# Substitutions in a minibinder against a Staphylococcus aureus PhoU domain protein

The target was a PhoU domain-containing protein from Staphylococcus aureus.

Target sequence: TRLKTMGKLAMLMLKDLDQAFKKKDTVLIRELIERDEDIDDLYSHIINATYLIDNDPFVAAQAHLAARHLERIGDHNINIAESVYFYLTGTHYEQ

Starting minibinder sequence: MPFSIADLIESAKELAIDFYDLFSNGYWPDKGSPDAAEAVAEFVEQLLDIVDDDDDDDDDDDDDDKIDKVLSALSGLLEYFLDLIDEDD

Here is the predicted structure of the unmutated complex.
Amino acid sequence: TRLKTMGKLAMLMLKDLDQAFKKKDTVLIRELIERDEDIDDLYSHIINATYLIDNDPFVAAQAHLAARHLERIGDHNINIAESVYFYLTGTHYEQ
Amino acid sequence: MPFSIADLIESAKELAIDFYDLFSNGYWPDKGSPDAAEAVAEFVEQLLDIVDDDDDDDDDDDDDDKIDKVLSALSGLLEYFLDLIDEDD
């Protein structure tokens, strides 16, 4: 489902960040941050799509809450990646 | 503003809470909710150990080591939650 895809993307970003830090690869960390920012529209689309579940309003509400938690996970992923980038470079990542 | 390991740890703790809330909100009602709470508790204990390690080390590569420990602990927690998502197949 789209919620599984959203969750997998968030989790894989952190795994990639761990590997990038082990290699001290600041270029990769910057690319991870930029990739996630490009996906922010996808998060908004998935969240809005949960309102279109017409089988059961209770299920739709729960799917919407799950999507909101995943969005916050993505936001924290970016915060962590930016903190690691600052540690390695001495400069804050700015878009 | 200088780098703060405490800020990184706070962000990681908030991330773990969001993962716990994800699986506790009822969309996955029976998928490892008690085990998810244990996984988050163990993760928080690892974070607390990282903070308490300030007494053991010199100041050379301590932040490097702490960041690595935080990211490694976070990766382990995330693999647990990823397995939960895959079980819904």

All structures and outcomes described here were computed, and none was confirmed by experiment.

## S11E and F19M

The first variant combined S11E and F19M in the binder's first helix, and the calculation favored it over the starting design. Ser11 had only rested against target Ile80. The longer Glu11 kept that contact and reached target His76 and Asn79, hydrogen bonding to both. Met19 still lay against target Ile73 but lost the phenylalanine's contact with target Met11. The added hydrogen bonds offered a plausible explanation, although neither substitution was tried alone. This variant became the incumbent, the design on which further substitutions were made.

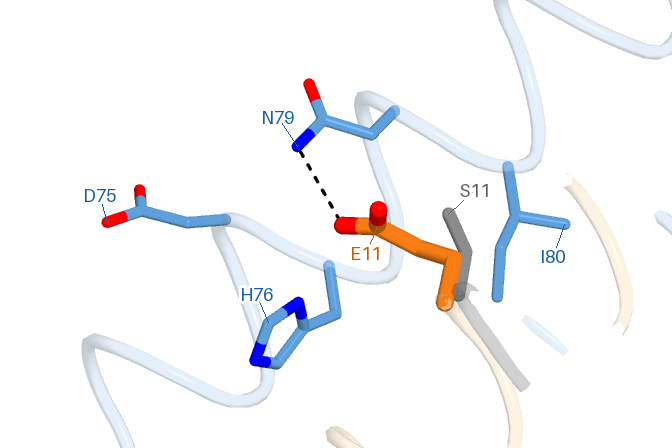
S11E beside target Asp75, His76, Asn79 and Ile80, with the old side chain in gray, the new one in orange and target residues in blue. The close-ups each come from a single predicted structure, whose polar contacts are dashed; the text counts only contacts that most of the models share.

## L82I

L82I, in the binder's third helix, left the calculation indifferent. Isoleucine packed against target Lys8 and Met11 just as leucine had, suggesting that either branching pattern suited this surface. The incumbent kept Leu82.

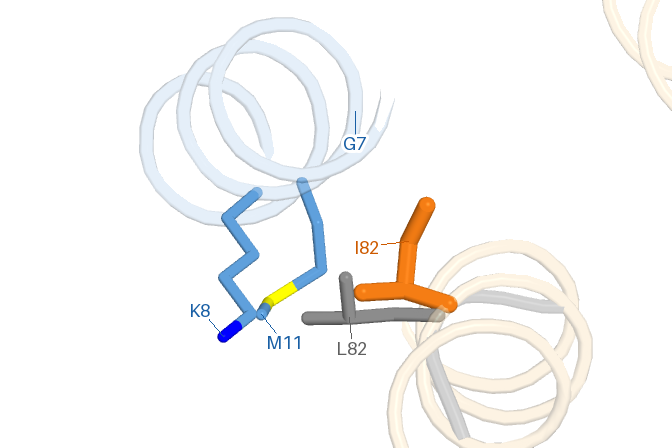
L82I with target Gly7, Lys8 and Met11.

## D21R and E79D

Pairing D21R with E79D made no appreciable difference. Binder residue 21, in the first helix, lay against target His69 with either charge. In the third helix, the shorter Asp79 preserved the salt bridge that glutamate had made to target Lys15. Both positions thus kept their roles, and neither substitution was retained.

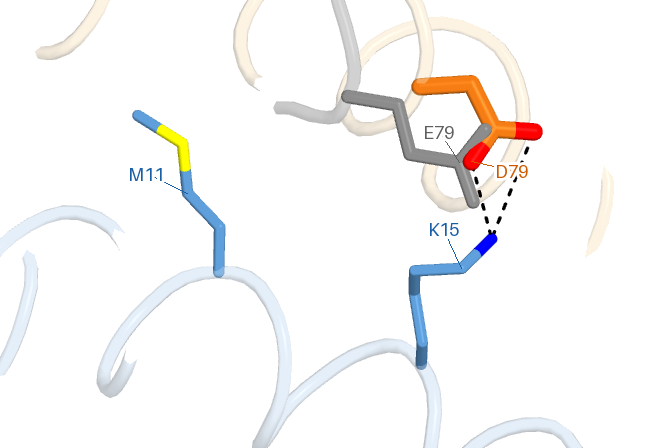
E79D with target Met11 and Lys15.

## L15Y and S72K

The variant carrying L15Y and S72K came out level with the incumbent. Binder Leu15 had touched target Ile73 and His76. Tyrosine extended this patch to target Leu14 and Ile80 and added a hydrogen bond to target Asn77. Binder Lys72, meanwhile, gave up the serine's hydrogen bond to target Lys22 and found no lasting partner. Gains and losses may have canceled, or neither may have mattered much. Both substitutions were dropped.

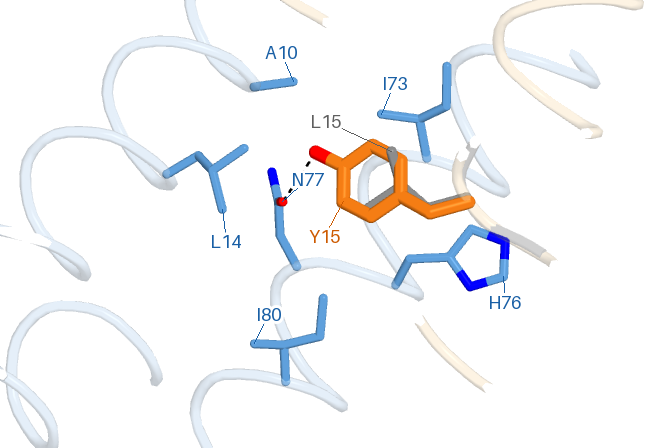
L15Y with target Ala10, Leu14, Ile73, His76, Asn77 and Ile80.

## L78A

L78A, in the third helix, was favored by the calculation. Despite its smaller size, alanine still touched target Met11 and Leu14. Nearby, binder Leu71 gained contact with target Val84, and the backbone of binder Ser72 formed a hydrogen bond to target Asp18. Binder Leu22 also reached target Ile73, while binder Asp18 lost a hydrogen bond to target His69. Removing bulk may have let the helix settle more comfortably against the target. Ala78 joined the incumbent.

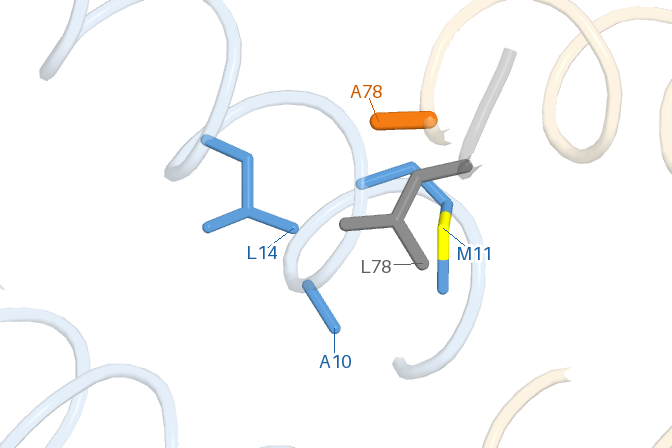
L78A with target Ala10, Met11 and Leu14.

## N25S

The calculation was neutral toward N25S, in the loop after the first helix. Binder Asn25 had hydrogen bonded to the backbone of target Gln62 and leaned on target Ala66, whereas the shorter serine merely grazed that region. These contacts therefore appeared dispensable. Asn25 stayed.

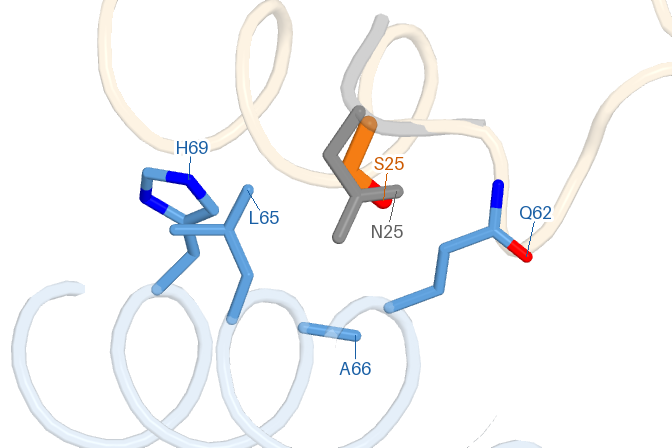
N25S with target Gln62, Leu65, Ala66 and His69.

## L71H and D89W

L71H together with D89W was disfavored by the calculation. In the third helix, binder Leu71 had sat among target Leu17, Asp18, Phe21 and Val84. Histidine lost the contact with Phe21 and brought a polar ring into largely hydrophobic surroundings, a plausible cost. At the binder's C-terminus, Trp89 packed on target Lys4, which aspartate had only brushed, but it removed a negative charge near that lysine. Either substitution could have contributed, and both were discarded.

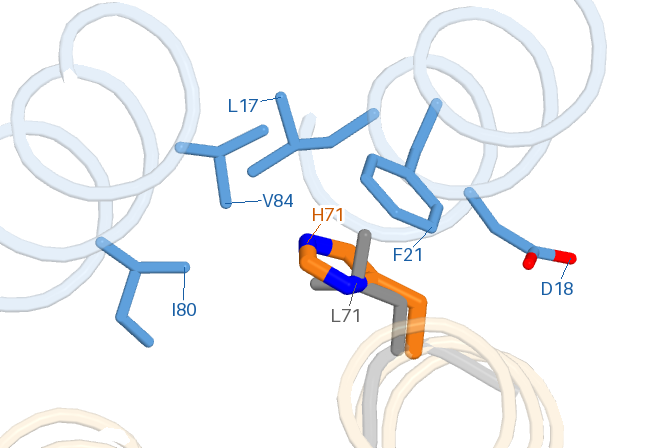
L71H with target Leu17, Asp18, Phe21, Ile80 and Val84.

## F3L, E11S, D64S and S72P

The calculation disfavored the combination of F3L, E11S, D64S and S72P. Near the binder's N-terminus, Leu3 touched target Asn79 and Ser83 but lost the phenylalanine's aromatic partners, target Phe86 and Tyr87. Restoring binder Ser11 removed the hydrogen bonds to target His76 and Asn79.

In the third helix, Ser64 lacked the aspartate's salt bridge to target Lys24 and its hydrogen bonds to target Tyr87. Pro72, a residue poorly suited to helices, lost the serine's hydrogen bonds to target Asp18 and Lys22. With so much removed at once, no single cause could be identified. The incumbent stood.

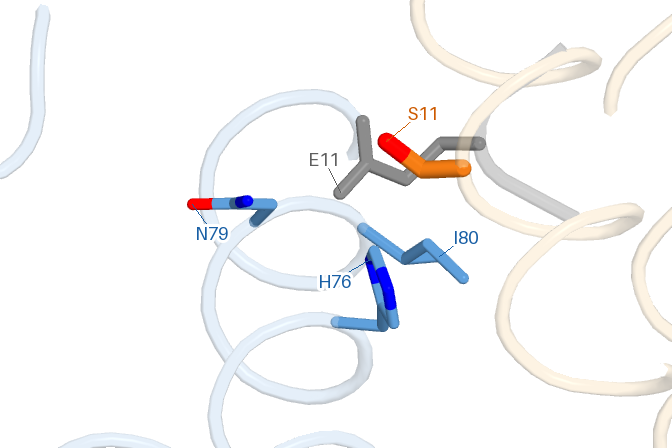
E11S with target His76, Asn79 and Ile80.

## D18Q

On its own, D18Q was neither favored nor disfavored. In the binder's first helix, Asp18 had hydrogen bonded to target His76, and glutamine bonded to target His69 instead. Both packed against target Arg72 and Ile73. Exchanging one histidine partner for another appeared to be an even trade, and the incumbent kept Asp18.

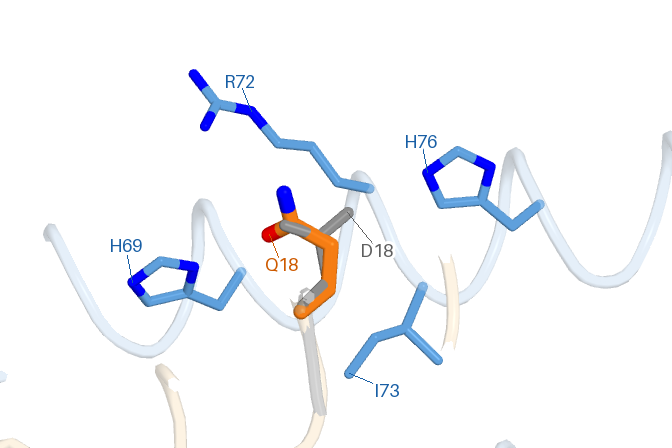
D18Q with target His69, Arg72, Ile73 and His76.

## E14W

E14W, also in the first helix, produced no meaningful change. Tryptophan lay against target His76, as glutamate had, and its large ring found no additional partner. The position seemed tolerant of very different chemistry. Glu14 remained.

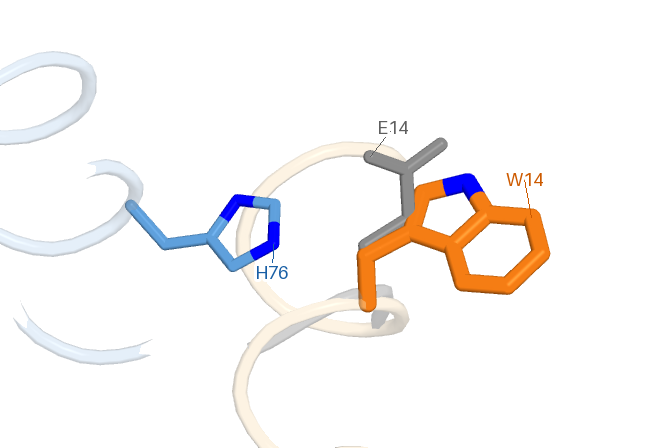
E14W with target His76.

## D68R and D88P

A variant with D68R and D88P, both in the third helix, tied with the incumbent. Binder Asp68 had formed a salt bridge with target Lys22 while lying close to the similarly charged target Asp18. Arginine kept the packing on target Phe21 but brought its positive charge near Lys22, so each charge faced one unfavorable neighbor. Binder Pro88 lost the aspartate's contacts with target Lys4, including a backbone hydrogen bond. The contacts did not explain why these losses were tolerated. Neither substitution was kept.

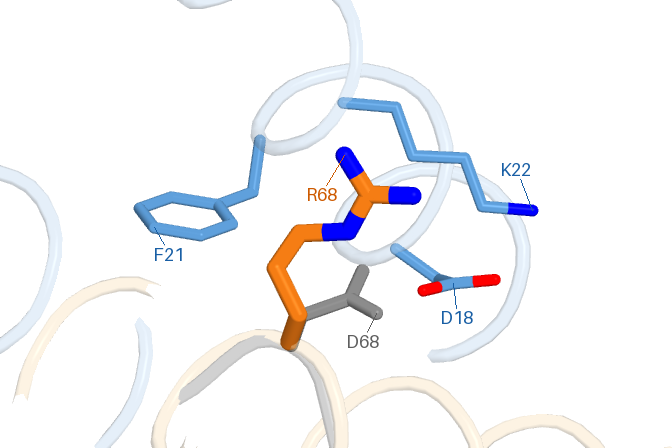
D68R with target Asp18, Phe21 and Lys22.

## S72R

With S72R, the calculation again showed no preference. Binder Ser72 had hydrogen bonded to target Asp18 and Lys22. Arginine lost those bonds and placed a positive charge near Lys22, while binder Asp68 lost its salt bridge to the same lysine. This polar network apparently contributed less than its appearance suggested. The incumbent retained serine.

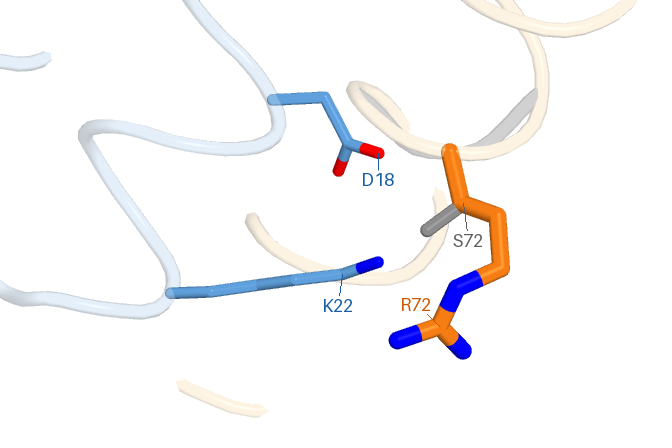
S72R with target Asp18 and Lys22.

## L8V, D68N, F81P and D88K

Taken together, L8V, D68N, F81P and D88K performed about as well as the incumbent. In the first helix, Val8 scarcely reached target Ile80, on which leucine had packed. In the third, Asn68 stayed against target Phe21 but shed both the attraction to target Lys22 and the repulsion from target Asp18. Binder Pro81 still touched target Met11, and binder Lys88 lost hold of target Lys4. The contacts gave no clear reason why this set, with its helical proline, cost so little. None of it was carried forward.

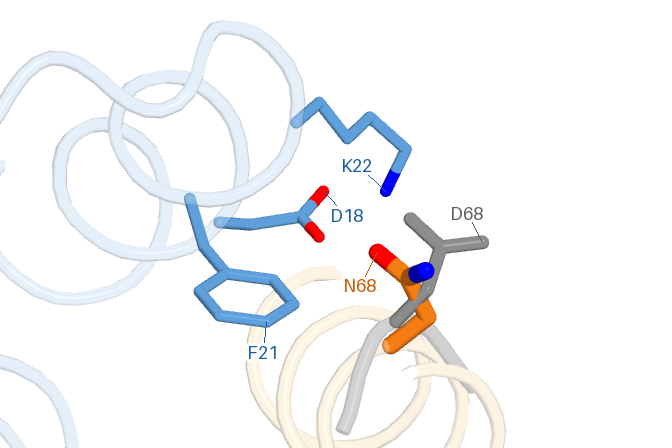
D68N with target Asp18, Phe21 and Lys22.

## M1S, D18Q, Y27E and V44L

The combination of M1S, D18Q, Y27E and V44L was favored by the calculation. In the loop after the first helix, binder Tyr27 had packed against target Leu3, Gln62, Ala63 and Ala66. Glutamate exchanged that packing for a hydrogen bond to target His69, which binder Gln18 also engaged in place of the aspartate's bond to target His76. Binder residue 1 only skimmed target Phe86 and His92 before and after, and residue 44, in the second helix, made no persistent target contact in either form.

Since D18Q alone had been neutral, the gain probably required another substitution. Glu27 working with Gln18 around the histidine was one candidate, but an indirect effect of Leu44 or Ser1 could not be excluded. All four entered the incumbent.

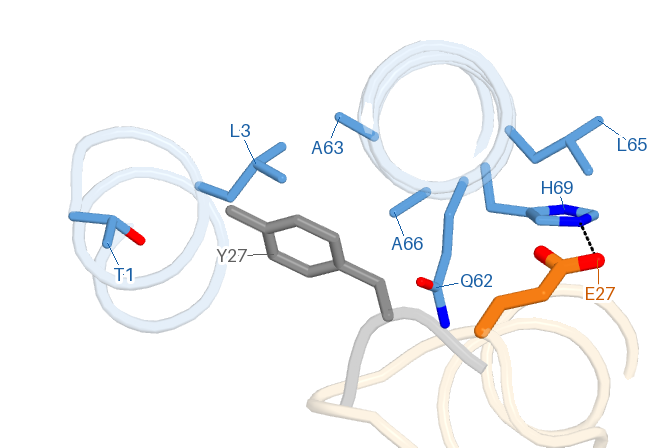
Y27E with target Thr1, Leu3, Gln62, Ala63, Leu65, Ala66 and His69.

## F3V, L22I, G26K and F81R

F3V, L22I, G26K and F81R, introduced together, were strongly disfavored. Binder Val3 still touched target Phe86 and Tyr87, but with a smaller, nonaromatic side chain, and it lost target Ser83. Binder Ile22 kept the leucine's contacts with target Ala66, His69 and Leu70. Binder Lys26 made no stable contact where glycine had grazed target Gln62, and may have restricted the loop. Binder Arg81 replaced an aromatic ring with a charged side chain against the hydrophobic target Met11.

These modest contact changes did not account for so large a decline, although poorer hydrophobic packing or backbone strain might have. The variant was set aside.

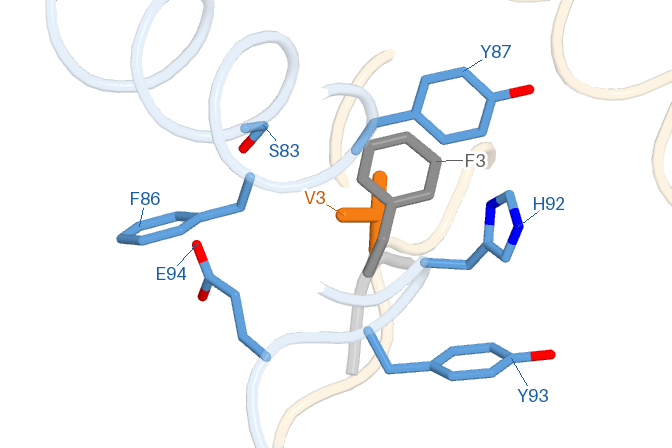
F3V with target Ser83, Phe86, Tyr87, His92, Tyr93 and Glu94.

## W28M

W28M, in the loop after the first helix, left the outcome essentially unchanged. Methionine packed against target Leu3 and Lys4 as tryptophan had, suggesting that a flexible hydrophobic chain could stand in for the ring. Trp28 was retained.

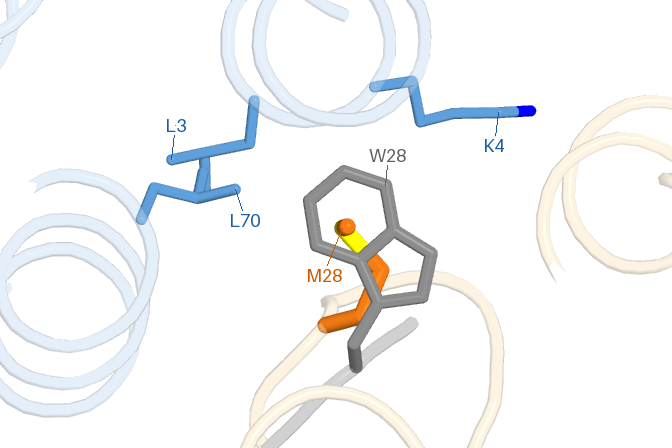
W28M with target Leu3, Lys4 and Leu70.

## The final design

The best design overall carried M1S, S11E, D18Q, F19M, Y27E, V44L and L78A. The calculation strongly favored it over the starting design and predicted its interface with confidence.

Final sequence: SPFSIADLIEEAKELAIQMYDLFSNGEWPDKGSPDAAEAVAEFLEQLLDIVDDDDDDDDDDDDDDKIDKVLSALSGLAEYFLDLIDEDD

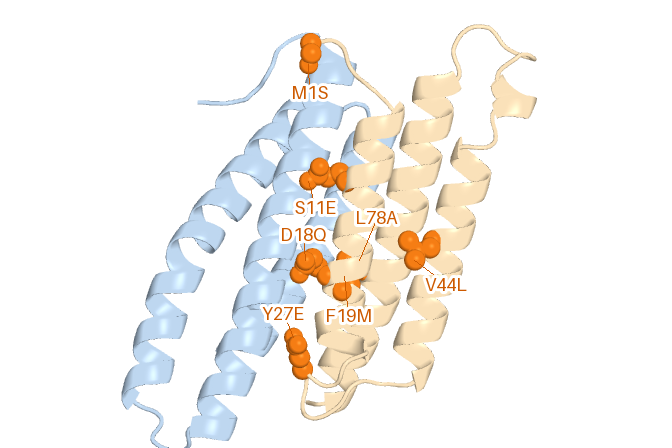
The final complex, with the target in pale blue, the binder in pale orange and the side chains that differ from the start as orange spheres.

## What the target wanted from a binder

The predictions favored a hydrophobic center laid across the target's helices by the binder's first and third helices. Binder Leu15 and Leu22 covered the stretch from target Ala66 to His76, Leu71 sat among target Leu17, Phe21 and Val84, and Phe3 met target Phe86 and Tyr87. Opposite target Met11 and Leu14, binder position 78 did better with a small side chain: alanine there was the only gain traced to a single substitution.

Around this center, the favored designs offered long polar side chains to the target's histidines. Binder Glu11 engaged target His76 and Asn79, while binder Gln18 and Glu27 engaged target His69. Acidic residues at binder positions 64, 79, 86 and 89 faced the target's lysines, though their individual worth was not established. Binder positions 14, 25, 28, 72 and 82 each accepted a single substitution without benefit or harm.

The predictions argued for caution in shrinking binder Phe3, removing the carboxylate at 11 or 64, or placing polar or charged side chains at 71 or 81, although each of these appeared only within a disfavored combination. Additional contacts did not reliably improve a design, and fit and chemical match seemed to matter more than bulk.